Researcher: A histidine on a loop marks one side of this binding site, in a helix-turn-helix domain-containing protein from Thermaceae.

The target sequence is: MGNFRYIELSQEEDEQLRAIEQSPHMNKKVRLRSQMIRLSNQRWEMSRIAGYVGCHVRTVGAALNAWVSRKFEGLADRPQKGNRRKLHAEALQFMRDKLAEDRCWN

The starting design, an 88-residue minibinder, is: MERLLRLRDELIKAYNEGRYDDGFTTAVEIAKELDRKYGKDRKVNLIIAVMIVNLRMFIRADSEEEKREIIKNLIHDTNEAIEHILSQ

The predicted pose of the binder on its target:
């Protein structure tokens, strides 16, 4: 948990998170997590982020850790084990490739 | 553009008929088609990112009402992309 002080985002990652944060048709918690990550990229301490967004520091830490571990997949509330059917496997791969591949977003 | 419009119509039909899992599959094809044909456009790429997060939310959805709302949002994302492309 202590391997980072601040999130570092590529220009493309920052632009994508901004688009997600500003989407009027995006889940509120996802928008808030995107904001937390972008504030950390701007060198805000977790306690400052927590005060600004109005949540507990632990909530901020969880969001930043989820980003470090899973990037855009970490924005979701939780993994749904029952939804990992064969039907979704190709879709999951496309989503990982598109958002995790530097060549598509750089 | 013709395929993208057919996929959007298919997505809207799936939504209206309550076939949300079919809608998910169609929305994935829409995102792939947007990337394949219009992926060099910066705004289209940002819309694809929003769509992908919505698609991940669908996979984790716990109820038919949540699935319905996510498919509705994907229709909006698709329309935003189409409107942008057609304005070029």

How do the two fit together?

Modeller: Every structure and outcome here is computed, with no measured affinity behind it. That histidine, target H25, meets N73 and H76 on the binder's fourth helix. The binder's third helix supplies most of the interface, touching target Q16, A19, I20 and M26 as well as M95, K98 and L99, and ending by the target loop around R78. Its second helix covers target H88, A91 and F94. Each variant is compared with the parent, meaning the best design so far.

Researcher: What does A49S do, in the binder's third helix?

Modeller: It is expected to reduce affinity. Binder A49 rests against target Q16, but the serine variant yields no reliable bound structure, so its contacts are unknown. Possibly the added hydroxyl gives up water without finding a hydrogen-bond partner. Alanine stays.

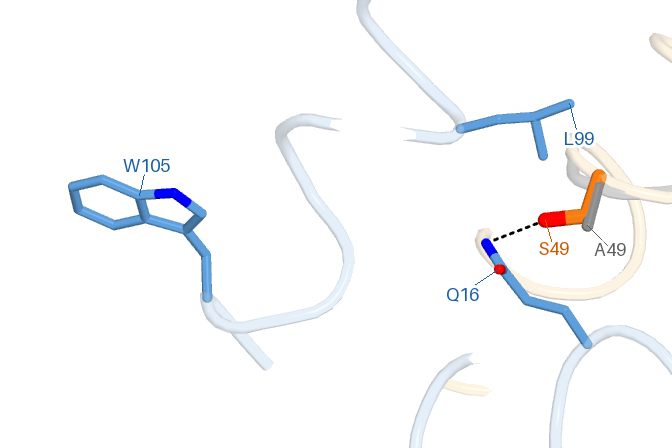
Binder A49S with target Q16, L99 and W105, showing the old side chain in gray, the new in orange and target residues in blue. Only one of the repeated predictions is pictured each time, with dashes for its possible hydrogen bonds; the discussion ignores those that don't recur across predictions.

Researcher: And L46Y, one turn earlier?

Modeller: Predicted affinity is much lower. Binder L46 lies across target E15, Q16 and A19, and with tyrosine the binder cannot be placed with confidence. A longer, rigid ring may not fit where leucine meets that helix, though there are no new contacts to confirm it.

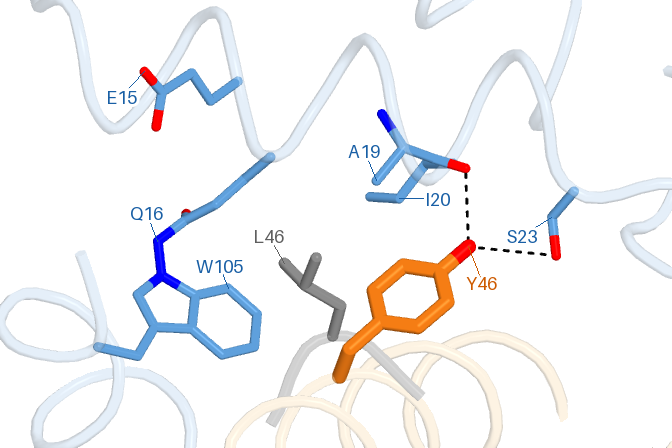
Binder L46Y with target E15, Q16, A19 and nearby residues.

Researcher: How does I48Y fare on the same helix?

Modeller: It comes out far behind in the prediction. Binder I48 leans on target K98, a lysine whose long carbon stem can serve as a hydrophobic surface. The variant's binding geometry is uncertain, so crowding by the ring is only a guess. The starting design remains the parent.

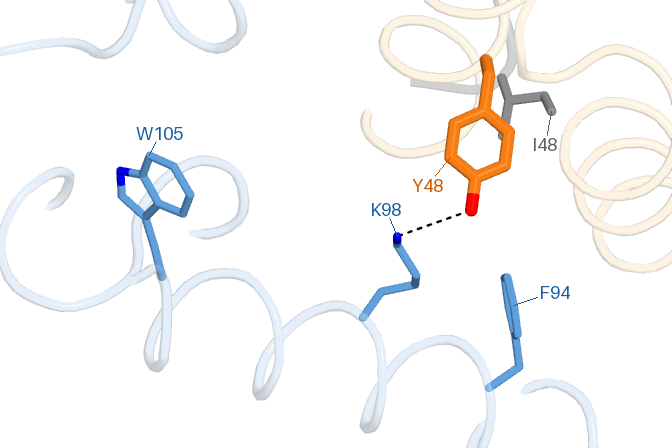
Binder I48Y beside target F94, K98 and W105.

Researcher: What about H76D, on the fourth helix?

Modeller: The calculation strongly favors it, and it becomes the parent. Both the old histidine and the new aspartate touch target H25. Neighboring binder D77 now joins in, while binder N45 loses its hydrogen bond to target K98. A histidine ring can donate hydrogen bonds and sometimes carries positive charge, so a carboxylate plausibly complements target H25 better than another histidine does.

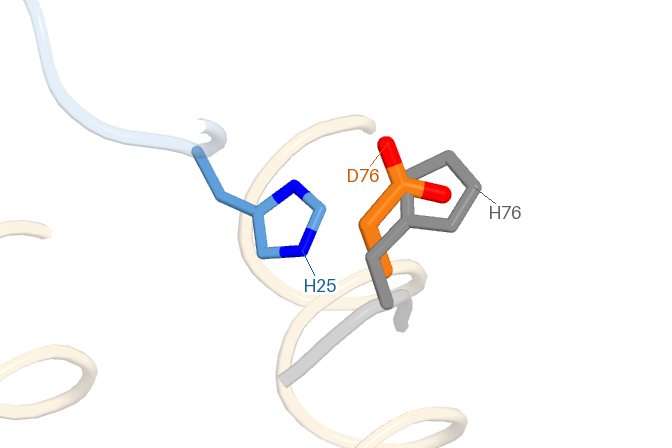
Binder H76D next to target H25.

Researcher: What happens with N54E, in the third helix?

Modeller: It is expected to reduce affinity sharply. In the parent, binder N54 touches target M26 and hydrogen-bonds to the backbone of target H25. Glutamate keeps the M26 contact but loses that bond. Binder L46 also parts from target A19, and binder D77 from target H25. Asparagine's amide can donate a hydrogen bond, whereas the longer, charged glutamate cannot, which may unsettle this whole stretch. Asparagine is retained.

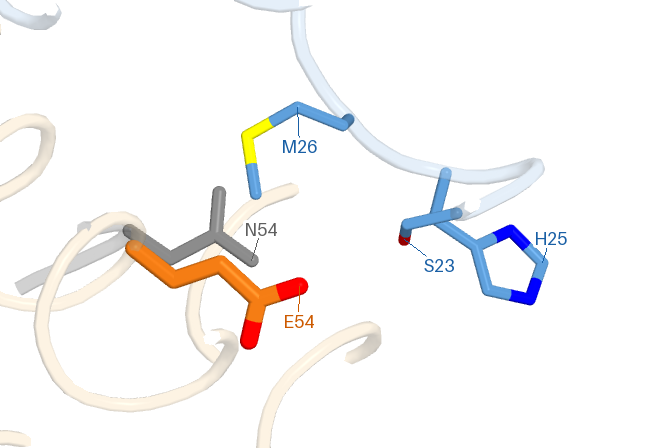
Binder N54E with target S23, H25 and M26.

Researcher: And I52L, in the middle of that helix?

Modeller: Predicted affinity is about the same. Binder I52 sits among target M95, K98 and L99, and leucine keeps these while adding target F94. This largely hydrophobic patch seems to accept either branching pattern. The parent keeps isoleucine.

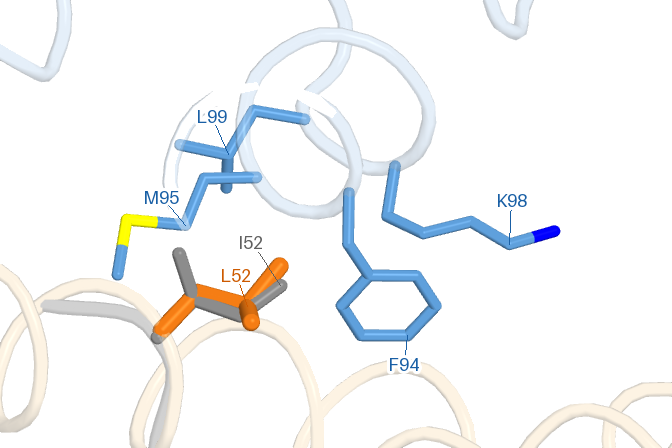
Binder I52L among target F94, M95, K98 and L99.

Researcher: What does R56F do, a turn further along?

Modeller: It comes out far ahead in the prediction and is carried forward. The arginine contacts target E73 and M95. Phenylalanine keeps both and also reaches target F72, L92 and R96. Elsewhere, binder V53 gains target F72, while binder I48 regains its contact with target K98 and binder N45 its hydrogen bond to it. The likely reason is that an aromatic ring fills this mostly nonpolar space better than a flexible, charged side chain that is costly to take out of water.

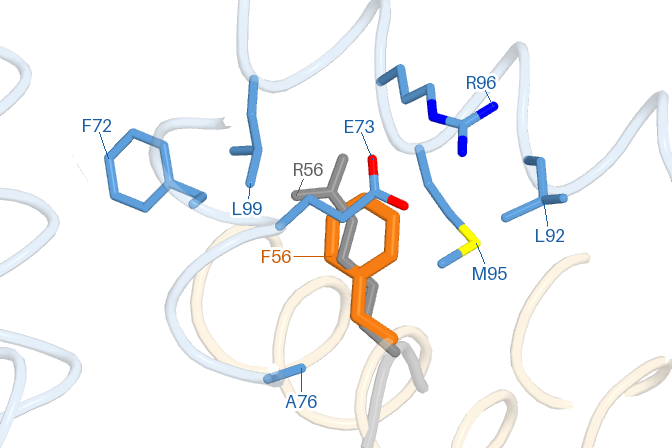
Binder R56F with target F72, E73, L92, M95, R96 and their neighbors.

Researcher: How about G39I, in the loop before the third helix?

Modeller: The calculation has no real preference, so glycine stays. It has no consistent target contact, and isoleucine only grazes target K98, R103 and W105. Binder R42 gains a salt bridge to target E12, while binder N45 loses its bond to target K98. The added side chain probably buries too little surface to matter.

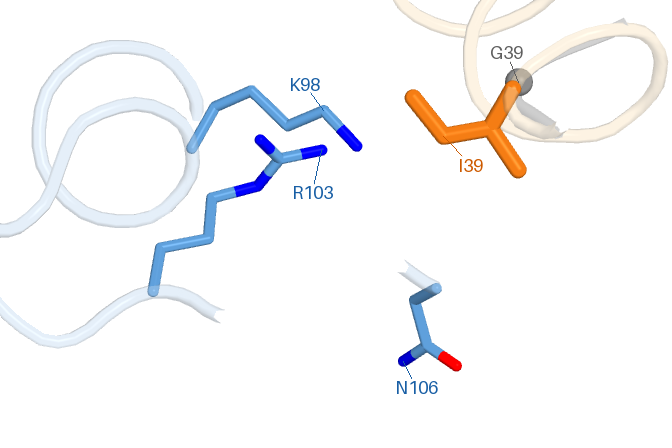
Binder G39I near target K98, R103 and N106.

Researcher: And R60Y, at the end of the third helix?

Modeller: It comes out level in the prediction and is not kept. Binder R60 touches target A76 and R78 and forms salt bridges with target E73 and D77, but also lies near the positive target residues R70 and R84. Tyrosine hydrogen-bonds to target E73 and lies along the target loop from A76 to P79, while binder D62 loses its salt bridge to target R78. These gains and losses may cancel.

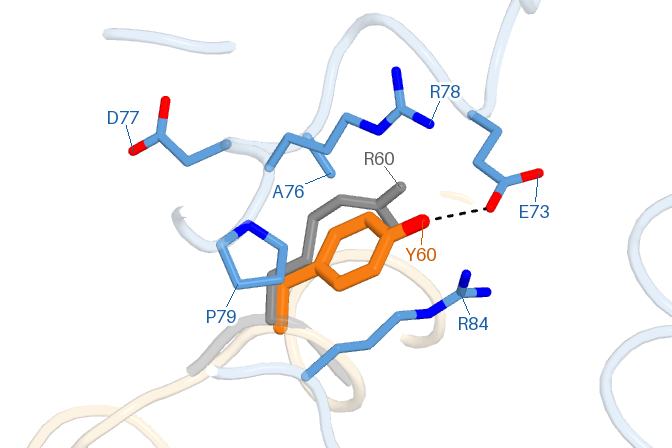
Binder R60Y with target E73, A76, D77, R78, P79 and R84.

Researcher: What does I52M give?

Modeller: No appreciable change in predicted affinity. Methionine keeps target M95 and L99 and trades target K98 for F94. Binder F56 picks up target L99, and the backbone of binder G39 hydrogen-bonds to target R103. Together with leucine, this suggests that several hydrophobic shapes of similar size serve here. Isoleucine remains.

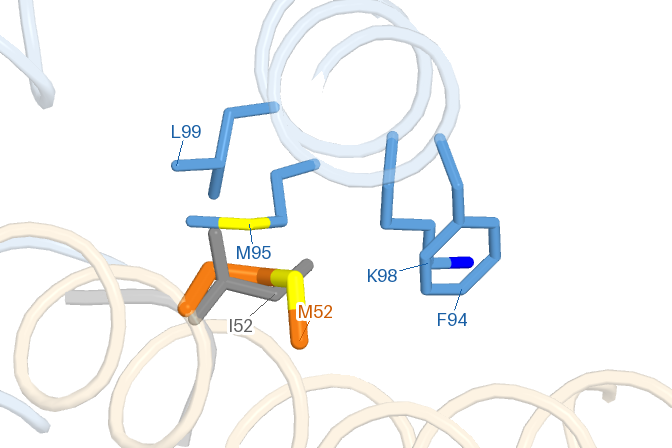
Binder I52M among target F94, M95, K98 and L99.

Researcher: How does R60A compare with the parent?

Modeller: It is expected to enhance affinity, and it joins H76D and R56F in the parent. Alanine gives up arginine's salt bridges and only brushes target D77 through Q80 and N83. Binder D62 and E66 lose their salt bridges to target R78, and D62 settles against target Q80. Relief of charge repulsion may contribute, but tyrosine also removes the charge without a net gain. Perhaps a small side chain leaves the target loop more room; the contacts alone do not settle it.

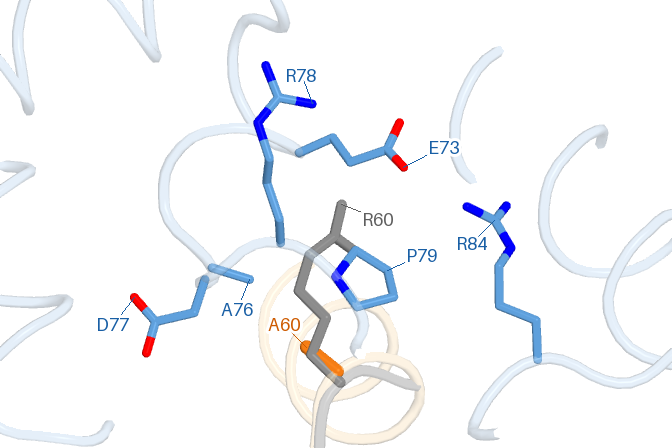
Binder R60A with target E73, A76, D77, R78, P79 and R84.

Researcher: What about F56Y, which adds a hydroxyl to the ring?

Modeller: Predicted affinity hardly moves. Tyrosine holds target F72, E73, L92 and M95, losing the contact with target R96. That fits the idea that the aromatic ring is what matters at this position. Phenylalanine is retained.

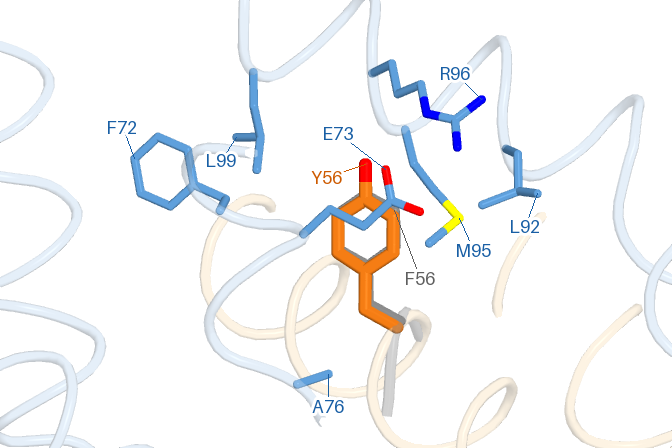
Binder F56Y with target F72, E73, L92, M95, R96 and their neighbors.

Researcher: And next door, L55N?

Modeller: It is neither favored nor disfavored by the calculation. Leucine and asparagine both touch target M95. Binder G39 gains a backbone hydrogen bond to target R103, and binder F56 loses target R96. Tolerance of a polar amide suggests that this position is peripheral to the hydrophobic patch. Leucine stays.

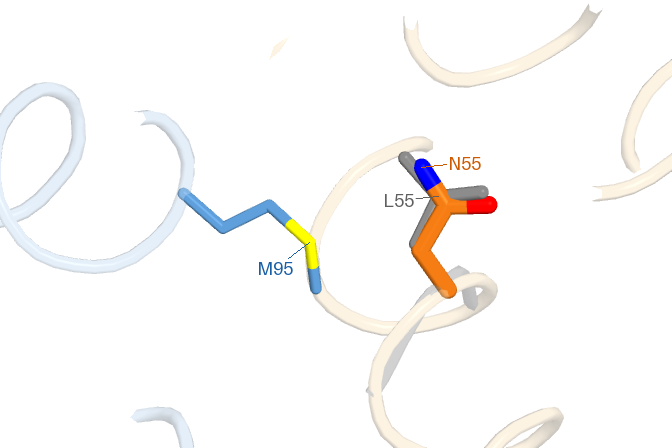
Binder L55N beside target M95.

Researcher: Back in the loop, what does G39A do?

Modeller: It ties with the parent in the prediction and is set aside. Where glycine has no lasting contact, alanine just reaches target K98. Binder K32 gains a salt bridge to target E90 and binder D35 meets target F94, while binder D62 leaves target Q80. As with isoleucine, a glancing contact from this loop seems to add little.

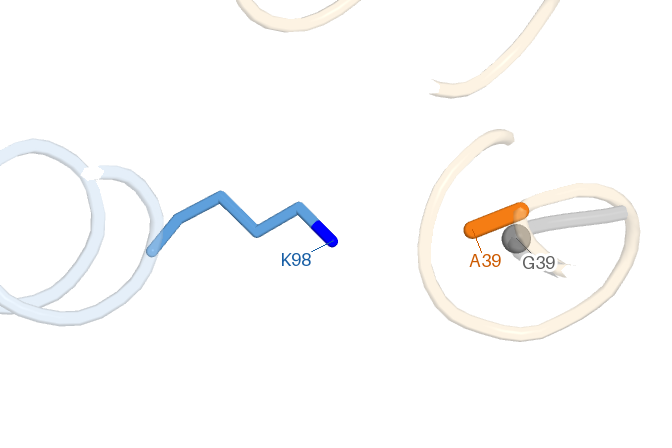
Binder G39A near target K98.

Researcher: How does R42Q fare, at the start of the third helix?

Modeller: Affinity is expected to stay much the same. Arginine's salt bridge to target E15 becomes a hydrogen bond from glutamine, so a neutral polar partner appears sufficient there. The parent keeps arginine.

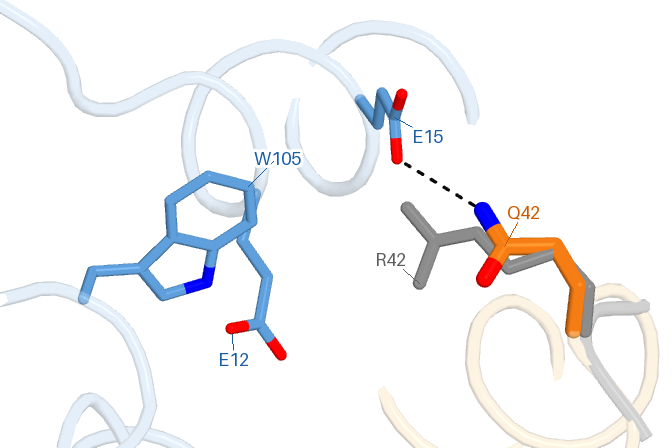
Binder R42Q with target E12, E15 and W105.

Researcher: What about D76E, on the fourth helix?

Modeller: The calculation rates the two alike, and aspartate stays. Glutamate is one carbon longer and still lies against target H25. This supports the inference that the carboxylate matters more than its exact reach.

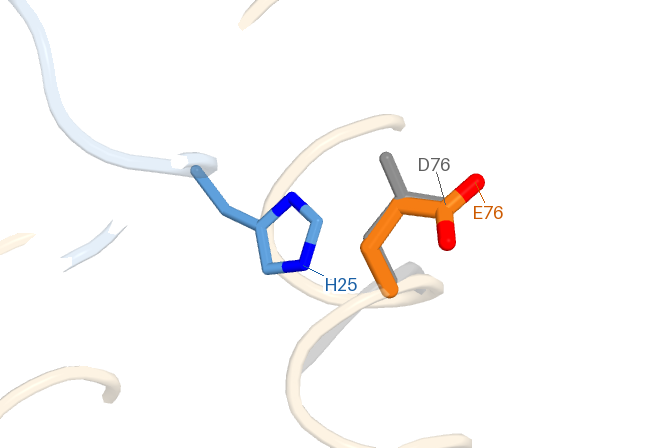
Binder D76E next to target H25.

Researcher: And D62H, in the loop after the third helix?

Modeller: Predicted affinity is essentially unchanged. Binder D62 touches target Q80 and hydrogen-bonds to target N83, whereas histidine both touches and bonds to Q80. One polar interaction apparently substitutes for another, and the mutation is not adopted.

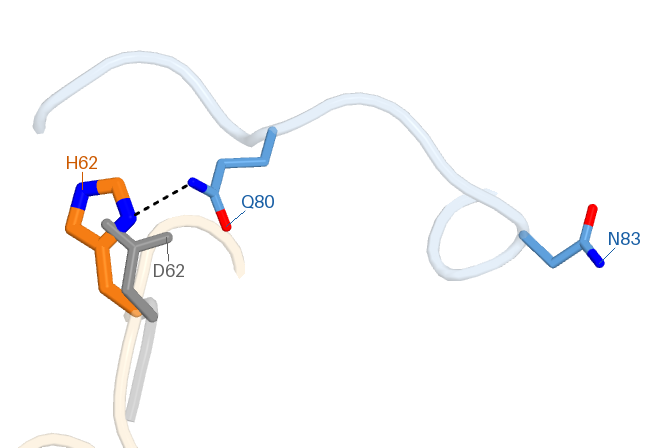
Binder D62H with target Q80 and N83.

Researcher: What does D21E do, on the second helix?

Modeller: It comes out even in the prediction, so the parent stands. Aspartate only skims target R85, while the longer glutamate hydrogen-bonds to target H88. A bond at the edge of an interface competes with water, which may explain the lack of benefit.

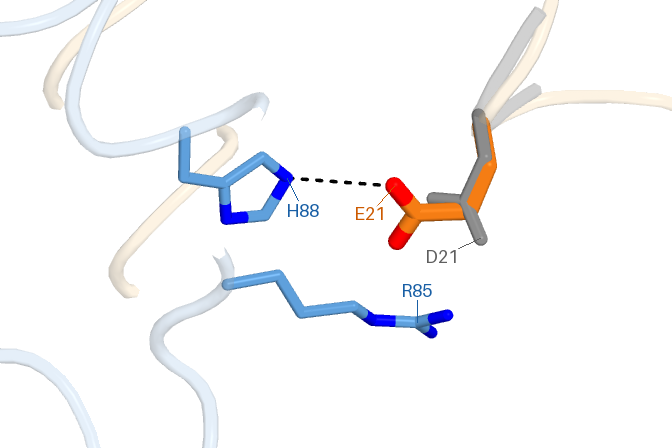
Binder D21E near target R85 and H88.

Researcher: How about D77N, on the binder's fourth helix?

Modeller: Little change in affinity is expected. Binder D77 rests against target H25, while asparagine makes only faint contact with target S23 and H25. Binder K32 also gains a salt bridge to target E90. The charge at this position seems dispensable, at least with binder D76 present. Aspartate is kept.

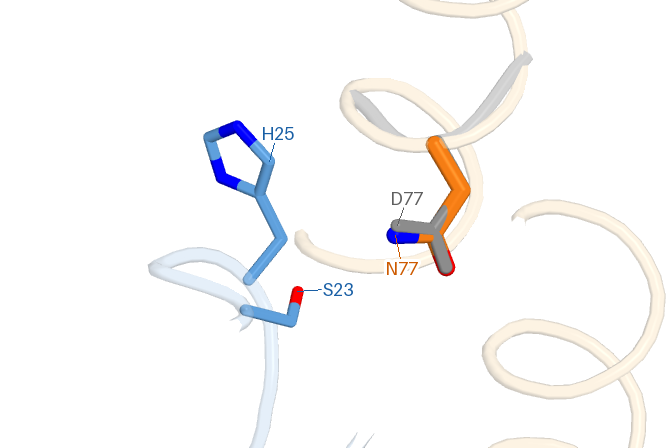
Binder D77N with target S23 and H25.

Researcher: Which design is best overall?

Modeller: H76D/R56F/R60A, which comes out far ahead of the starting design in the prediction and has a confidently modelled interface.

Its sequence is: MERLLRLRDELIKAYNEGRYDDGFTTAVEIAKELDRKYGKDRKVNLIIAVMIVNLFMFIAADSEEEKREIIKNLIDDTNEAIEHILSQ

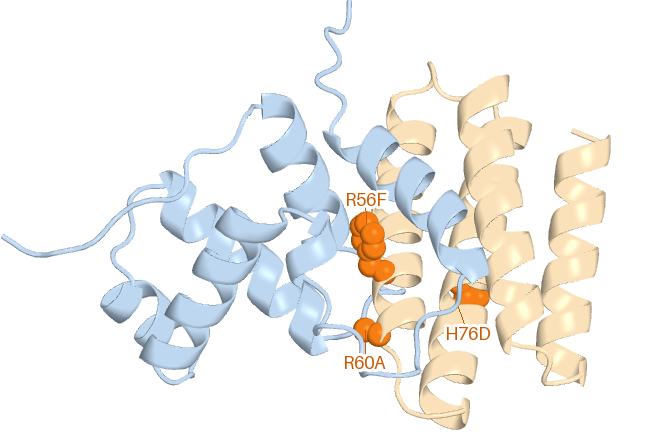
The final complex, with the target in pale blue, the binder in pale orange and the H76D/R56F/R60A side chains as orange spheres.

Researcher: So what does this target want from a binder?

Modeller: The predictions favor a largely hydrophobic third helix, with binder L46, A49, V50 and V53 along the target stretch from E15 to M26, and binder I48 and I52 against target K98 and its neighbors. Binder position 52 accepts isoleucine, leucine or methionine. Position 56 does best with an aromatic ring, phenylalanine or tyrosine, against target F72, L92 and M95. At binder position 60, small alanine is preferred to arginine or tyrosine.

Around target H25, the preference is polar and specific to each position: an acidic side chain at binder 76, but asparagine at binder 54 for its bond to the target backbone. The calculation disfavors glutamate at 54, tyrosine at 46 or 48, and serine at 49, although the structural reasons for the tyrosine and serine results are uncertain. Binder positions 21, 39, 42, 55, 62 and 77 tolerate the mutations tried, and a new contact at such positions does not by itself raise predicted affinity.